# Mutating an antibody Fv against a Serratia acyl carrier protein

The target is acyl carrier protein from Serratia: MTNKTREKLEKDLCELAAMLAWVDPEDVTPNTSLSVIGLDSLGSIELVARVEAHFGFMFPEKNIPMLDTVIEIVNYAERVVKEISEVDGT

The starting Fv, with VH and VL each numbered sequentially: VH: QVQLVQSGAEVKKPGASVKVSCKASGYIFKFFPVNWMRQAPGQGLEWMGWIHHSRDSTTYADKFQGRVTFTLDTSISTAYMELSRLRSDDTAVYYCARGGLYFLGAQYWGQGTLVTVSS VL: DVVMTQSPLSLPVTLGQPASISCRSSQSFLLSSGSTFVHWYLQKPGQSPQLLIYLVSNRFSGVPDRFSGSGSGTDFTLKISRVEAEDVGVYYCMQADPTLITFGQGTKLEIK

In silico complex, binder last:
Amino acid sequence: MTNKTREKLEKDLCELAAMLAWVDPEDVTPNTSLSVIGLDSLGSIELVARVEAHFGFMFPEKNIPMLDTVIEIVNYAERVVKEISEVDGT
Amino acid sequence: QVQLVQSGAEVKKPGASVKVSCKASGYIFKFFPVNWMRQAPGQGLEWMGWIHHSRDSTTYADKFQGRVTFTLDTSISTAYMELSRLRSDDTAVYYCARGGLYFLGAQYWGQGTLVTVSS
Amino acid sequence: DVVMTQSPLSLPVTLGQPASISCRSSQSFLLSSGSTFVHWYLQKPGQSPQLLIYLVSNRFSGVPDRFSGSGSGTDFTLKISRVEAEDVGVYYCMQADPTLITFGQGTKLEIK
């Protein structure tokens, strides 16, 4: 994933997290603790679903672990992308 | 290479059921949902739903709810679609598909399975 | 449910002339960032559909640069700058979101 693409995804996720937690978008950065700003489990599911839509794959765990920052979510997704790419030969 | 290979054509009578298989290769099966579409003769594409092992969940399009069942056998990387209580307007080519990395949708398509329902 | 409406449904075109197909989504706010998961497919006679354009404007590998996609919100367009004989078939727009996939009705492109 390119730096510009990652930055856009991180921005979009921060905006979504702010909307879901009912906080000012300026208060959410990629490092902001999502649990501290009050993101609930429904909001976390929706945030992860946006990541899945962006990457085109579904996280392998039924009960998706709550990653506490946007950076952690994107890093996890990129590790899965690397695993897929190694098998698909891309 | 990602490949989706479907079972062969079927001829059925009204009221019967059909089960179409879709064998996947060339990718990590558990990471991607399998989509099912159909296309009646001379008509457009219609999404029937999807199934994904990783989420242990299945989504059926409203039109097919109650008549279609999706299953997976991950040990052989194969998805199945079973449509019950067949009627003549279920005559169609049925497709399975997988999305691409970086987008939801359908990048890789099976070759299609013609199901003909006639009395 | 989301409805994708294509226009025109039939598109006779003279070889070498441009073609334009539009697609309108019934819901623009389904995803807060817009409906960026819009794709275009070509189904040539007797074949499975093949991907042309993904995520509104990205050409899939091997697709000629005479094909382009654009749009935002609810309105999306596929353009062919100069139609060739091999472009004949039915074009579908499709919206994918985390909960469902919806196809447009299709646009049959023919050489007149």
């Amino acid at each position: 994933m390119t730096n510009k693409t990652r930055e856009k995804l991180e921005k979009d996720l921060c905006e979504l997290a702010a909307m879901l937690a009912w906080v000012d978008p300026e208060d959410v950065t990629p490092n902001t603790s999502l649990s501290v700003i009050g993101l609930d489990s429904l909001g976390s599911i929706e945030l992860v679903a946006r990541v899945e839509a962006h990457f085109g794959f579904m996280f392998p765990e039924k009960n998706i672990p709550m990653l506490d920052t946007v950076i952690e979510i994107v890093n996890y997704a990129e590790r899965v992308v690397k695993e897929i790419s190694e098998v698909d030969g891309t | 290479q990602v490949q989706l290979v479907q079972s062969g054509a079927e001829v059925k009578k009204p009221g019967a059921s059909v089960k179409v298989s879709c064998k996947a290769s060339g990718y990590i099966f558990k990471f991607f949902p399998v989509n099912w579409m159909r296309q009646a003769p001379g008509q457009g594409l219609e999404w029937m739903g999807w199934i994904h092992h990783s989420r242990d969940s299945t989504t059926y399009a409203d039109k097919f709810q109650g008549r279609v069942t999706f299953t997976l056998d991950t040990s052989i990387s194969t998805a199945y679609m079973e449509l019950s209580r067949l009627r003549s307007d279920d005559t169609a080519v049925y497709y399975c598909a997988r999305g691409g990395l970086y987008f939801l949708g359908a990048q890789y398509w099976g070759q299609g399975t013609l199901v003909t329902v006639s009395s | 449910d989301v409805v994708m409406t294509q226009s025109p449904l039939s598109l006779p075109v003279t070889l070498g002339q441009p073609a334009s197909i539009s697609c309108r989504s019934s819901q623009s706010f389904l995803l807060s960032s817009g409906s960026t998961f819009v794709h275009w497919y070509l189904q040539k006679p007797g074949q499975s559909p093949q991907l042309l354009i993904y995520l509104v404007s990205n050409r899939f590998s091997g697709v000629p640069d005479r094909f382009s996609g654009s749009g935002s919100g609810t309105d999306f367009t596929l353009k062919i700058s100069r139609v060739e004989a091999e472009d004949v078939g039915v074009y579908y727009c499709m919206q994918a979101d985390p909960t469902l996939i919806t196809f447009g009705q299709g646009t049959k492109l023919e050489i007149k």

All structures and binding outcomes here are computer predictions, not measurements.

## The VH loops and their VL neighbours

What happens to binding of the target when the Fv carries VH S54Y? Predicted binding deteriorates. The mutation replaces a small polar residue in CDR-H2 with a large aromatic one. Neither this mutant nor its parent, the starting Fv, can be placed reliably on the target, so no contact explains the loss.

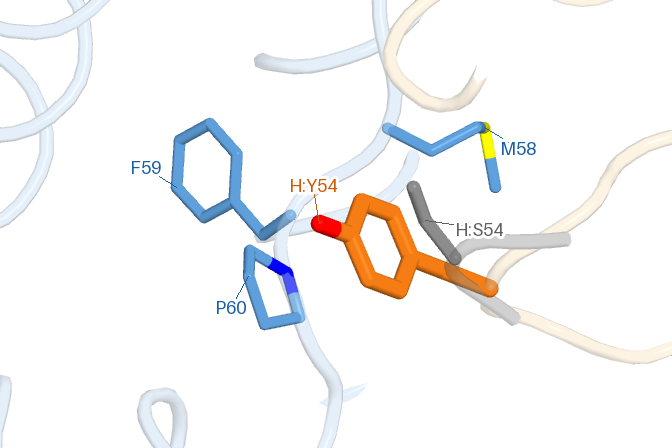
VH S54Y, with the old side chain in gray, the new one in orange and target Met58, Phe59 and Pro60 in blue. These views use one predicted model apiece and draw its polar contacts as dashes; the text follows the consensus of the predictions, so the two can differ.

Does VH S54L weaken binding? Yes, it is predicted to. The binding position is again uncertain. Leucine and tyrosine both fare worse than serine, which suggests that extra bulk here does not help the starting Fv.

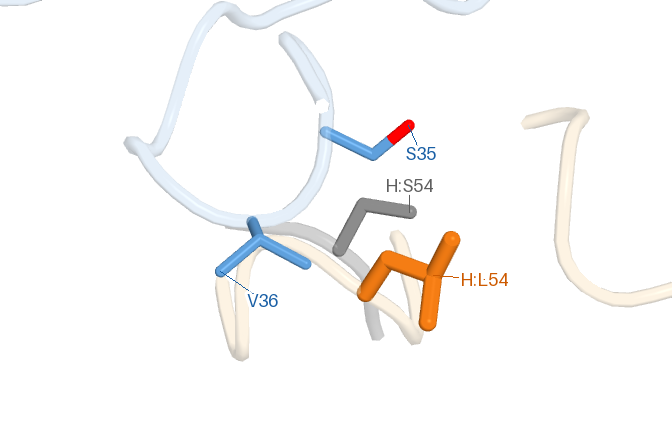
VH S54L near target Ser35 and Val36, with the parent superimposed on the mutant's pose.

Does VH G100P leave affinity intact? No, computed affinity drops. Proline restricts the backbone where glycine leaves it free, so CDR-H3 may lose a useful conformation, though there is no dependable complex to check this against.

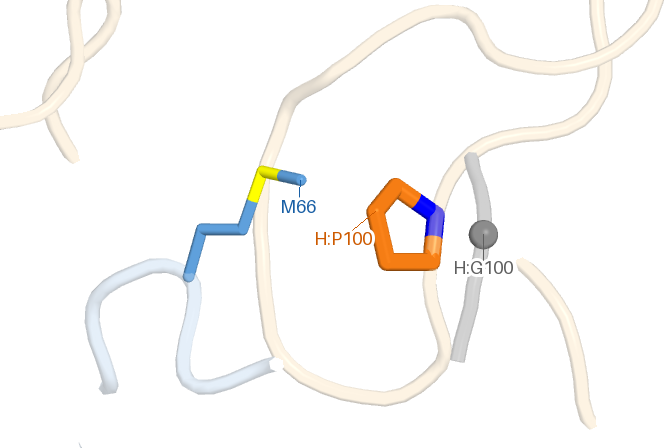
VH G100P near target Met66, with the parent superimposed on the mutant's pose.

What happens when the Fv carries VH Y102V together with VL S33R? Binding is expected to deteriorate. CDR-H3 loses an aromatic ring while CDR-L1 gains a positive charge. The contacts remain uncertain, and neither mutation can be blamed separately.

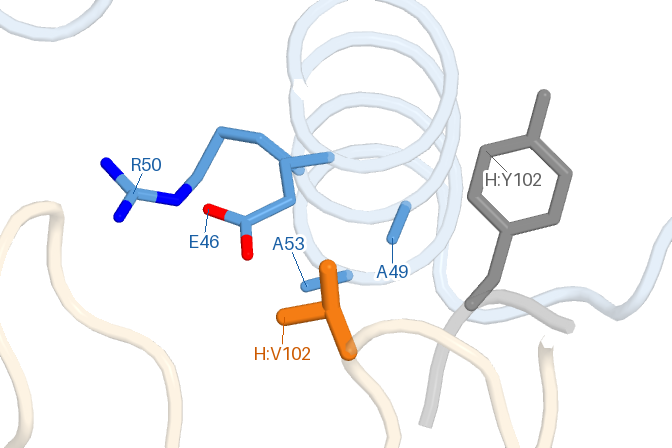
VH Y102V near target Glu46, Ala49, Arg50 and Ala53, with the parent overlaid on the mutant's pose.

Does VH H52Y weaken binding? Yes, modelled binding is weaker. Tyrosine puts a longer aromatic side chain into CDR-H2, but without a settled pose the cause stays open.

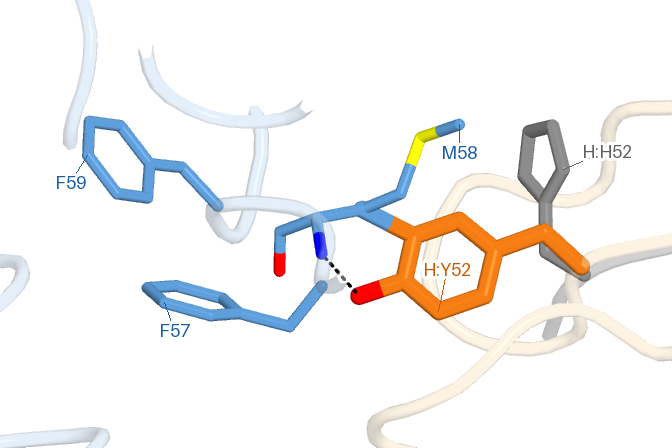
VH H52Y beside target Phe57, Met58 and Phe59.

Do VH I28V and VL P98K together leave affinity intact? No, predicted affinity falls. The pair shortens a hydrophobic side chain in CDR-H1 and adds a charge to CDR-L3. Their effects cannot be separated or traced to contacts, and the starting Fv remains the parent.

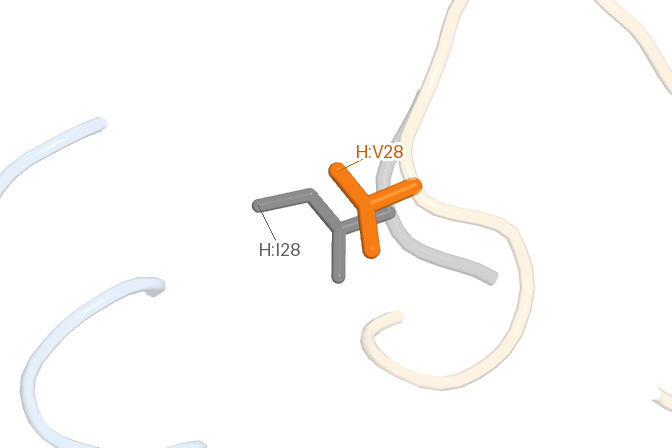
VH I28V, with the parent overlaid on the mutant's pose and no target residue near enough to draw.

## CDR-L3 and CDR-H1

What happens to binding when the Fv carries VL P98Q? Predicted binding improves, and this mutant becomes the parent. The Fv now takes a credible position, in which VL Gln98 rests against target Ala49 and hydrogen-bonds to its backbone. Glutamine can donate a hydrogen bond and proline cannot, which may explain the gain, although a freer CDR-L3 backbone could also contribute.

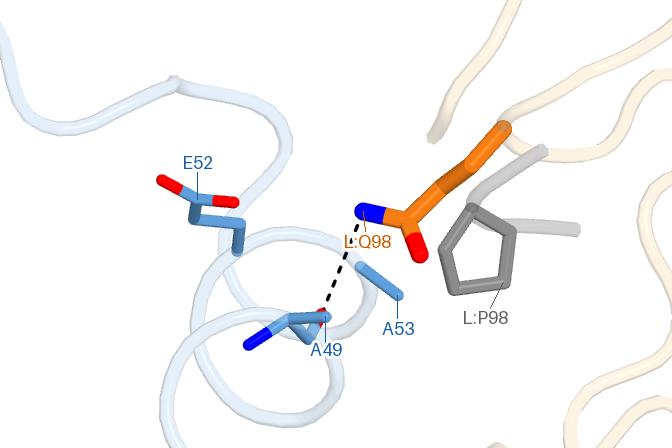
VL P98Q beside target Ala49, Glu52 and Ala53.

Does VH I28L weaken binding? No, it greatly strengthens predicted binding, and the mutation is carried forward. In CDR-H1, Ile28 lies against Glu83 and Val87 on a target helix. Leu28 keeps both contacts and also reaches target Ile84. Leucine branches farther from the backbone than isoleucine, and that shape plausibly fits the helix surface better.

Other contacts shift too, so the gain may not be wholly local. VH Ser54 meets target Glu61, and the backbone of VL Ser33 hydrogen-bonds to target Lys8. Meanwhile VL Phe37 and Gln98 stop packing against target Ala53 and Ala49, respectively.

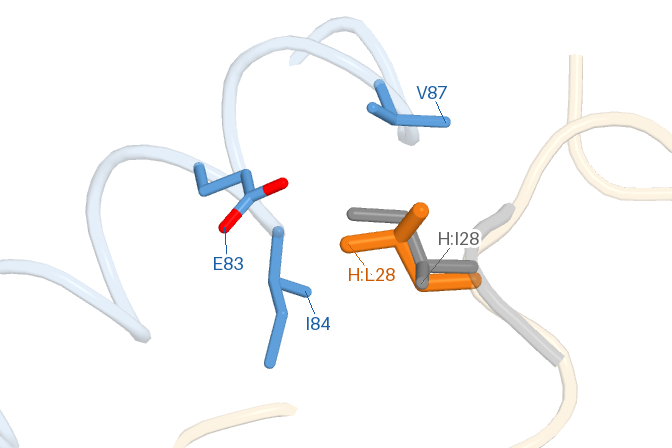
VH I28L beside target Glu83, Ile84 and Val87.

## CDR-H3 and CDR-L1

Do VH G99R and VL S35Y together leave affinity intact? Computed affinity actually increases, and both mutations join the parent. Neither original residue touches the target consistently. Now VH Arg99 in CDR-H3 lies against target Gly56, while VL Tyr35 in CDR-L1 only grazes target Thr5 and His54. Arginine forms no salt bridge here, so any benefit may come from its reach.

Nearby, VH Leu101 trades target Val81 for Phe57, and the recently gained contacts of VH Ser54 and VL Ser33 disappear. Neither mutation is tested alone, so the credit belongs to the pair.

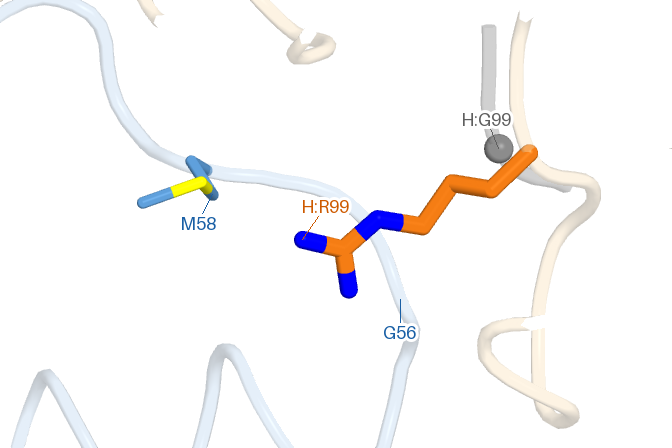
VH G99R beside target Gly56 and Met58.

## CDR-H1 and CDR-L1

What happens when the Fv carries VH F31T with VL S32E? Predicted binding deteriorates sharply. In the parent, VH Phe31 nestles among target Phe57, Pro60, Val80 and Ile84, and its backbone hydrogen-bonds to that of target Met58. VL Ser32 merely brushes target Asp12.

The mutant can no longer be placed with confidence. Threonine is probably too small and polar to fill the hydrophobic site, and glutamate may be repelled by target Asp12. Either or both could be responsible.

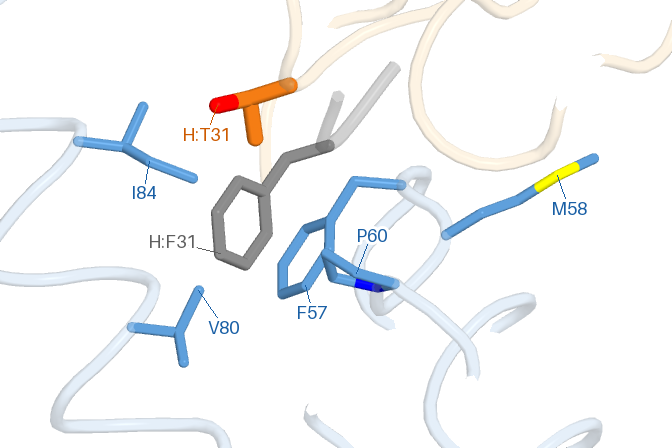
VH F31T among target Phe57, Met58, Pro60, Val80 and Ile84.

Does VH G26A weaken binding? Yes, and the predicted loss is large. VH Gly26 lightly touches target Val87 and Asp88, whereas alanine skims only Val87. Elsewhere, packing is lost between VH Leu28 and target Glu83, VH Pro33 and target Met58, and VL Gln98 and target Ala53.

VH Arg55 gains a hydrogen bond to the backbone of target Phe59, and VH Leu101 regains target Val81, apparently without compensating. Such scattered changes from one methyl group suggest that glycine permits a CDR-H1 shape that helps seat the whole Fv.

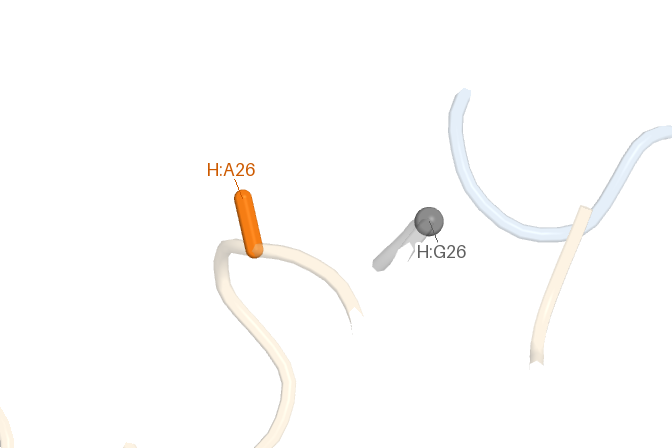
VH G26A, with the parent overlaid on the mutant's pose and no target residue near enough to draw.

Does VH P33L leave affinity intact? No, modelled affinity drops steeply. Leucine contacts target Met58 as proline does, but VH Trp50 loses its own contact with that methionine. The larger side chain may crowd the tryptophan out, or the loop may miss proline's rigidity.

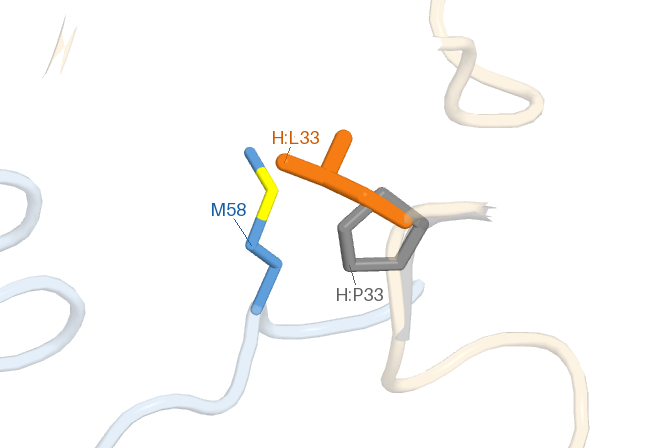
VH P33L beside target Met58.

What happens to binding when the Fv carries VH L28D? It is predicted to deteriorate severely. VH Leu28 sits against target Glu83, Ile84 and Val87, while the aspartate mutant has no reliable pose. A carboxylate is probably costly to bury against hydrophobic side chains, especially beside a glutamate of like charge.

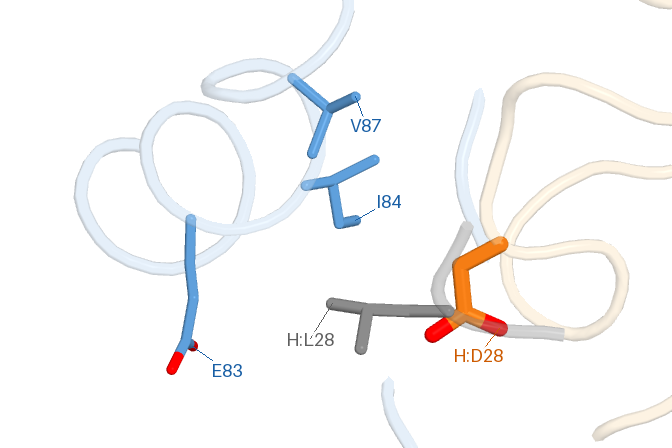
VH L28D beside target Glu83, Ile84 and Val87.

## Around target Met58

Does VH S57F weaken binding? No, predicted binding looks about the same, and the parent is kept. Neither serine nor phenylalanine at this CDR-H2 position makes lasting contact with the target, so the added hydrophobic surface seems to go unused.

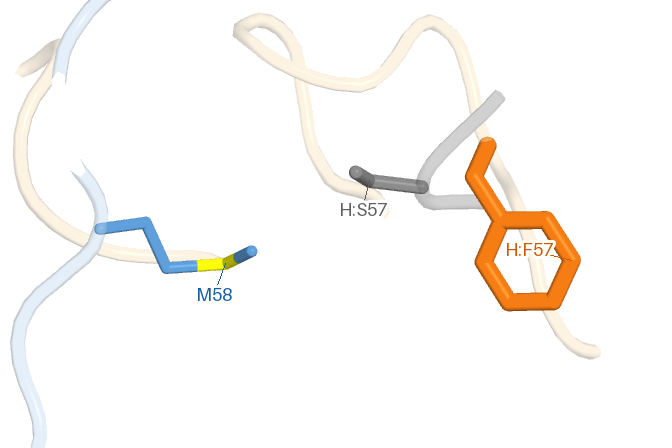
VH S57F near target Met58.

Does VH P33A leave affinity intact? No, computed affinity drops. Proline rests against target Met58, and the shorter alanine loses that contact. With leucine also faring worse, this CDR-H1 position appears to prefer proline's particular size and backbone constraint.

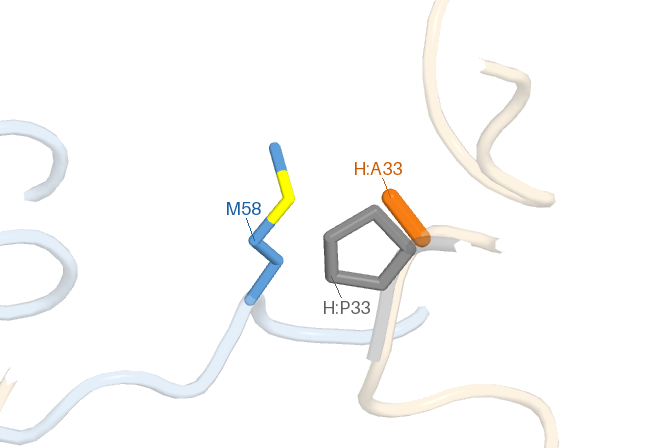
VH P33A near target Met58.

## The whole interface

The best design carries VH I28L and G99R with VL S35Y and P98Q: VH: QVQLVQSGAEVKKPGASVKVSCKASGYLFKFFPVNWMRQAPGQGLEWMGWIHHSRDSTTYADKFQGRVTFTLDTSISTAYMELSRLRSDDTAVYYCARRGLYFLGAQYWGQGTLVTVSS VL: DVVMTQSPLSLPVTLGQPASISCRSSQSFLLSSGYTFVHWYLQKPGQSPQLLIYLVSNRFSGVPDRFSGSGSGTDFTLKISRVEAEDVGVYYCMQADQTLITFGQGTKLEIK

Its predicted binding is far better than that of the starting Fv, although confidence in the modelled interface is only moderate.

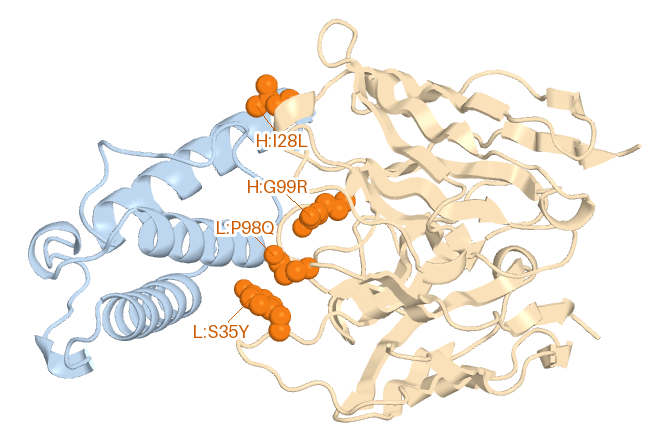
The final complex, with the target in pale blue, the Fv in pale orange and side chains that differ from the start as orange spheres.

The predictions favor a binder that covers the target's Phe55 to Pro60 stretch and its Val80 to Asp88 helix with closely fitting hydrophobic side chains. CDR-H1 is central, with leucine preferred at VH 28 against the helix, proline at VH 33 against target Met58, and glycine at VH 26. A large aromatic also appears to suit VH 31, though it is changed only as part of a pair.

Around this core, VH Phe32 and Leu101 cover target Phe57 and Ile84, VH Trp50 and His52 flank target Met58, and VH Tyr102 pairs its backbone with that of target Phe55. Salt bridges link VH Asp56 to target Lys62 and VH Arg98 to target Asp88, although no mutant tests them. The predictions also favor glutamine at VL 98, which ends up against target Ala53, and VH Arg99 combined with VL Tyr35.

They argue against a negative charge at VH 28, even a methyl group at VH 26, leucine or alanine at VH 33, and VH Thr31 paired with VL Glu32. Bulk that fails to engage the target, as at VH 57, brings no predicted gain.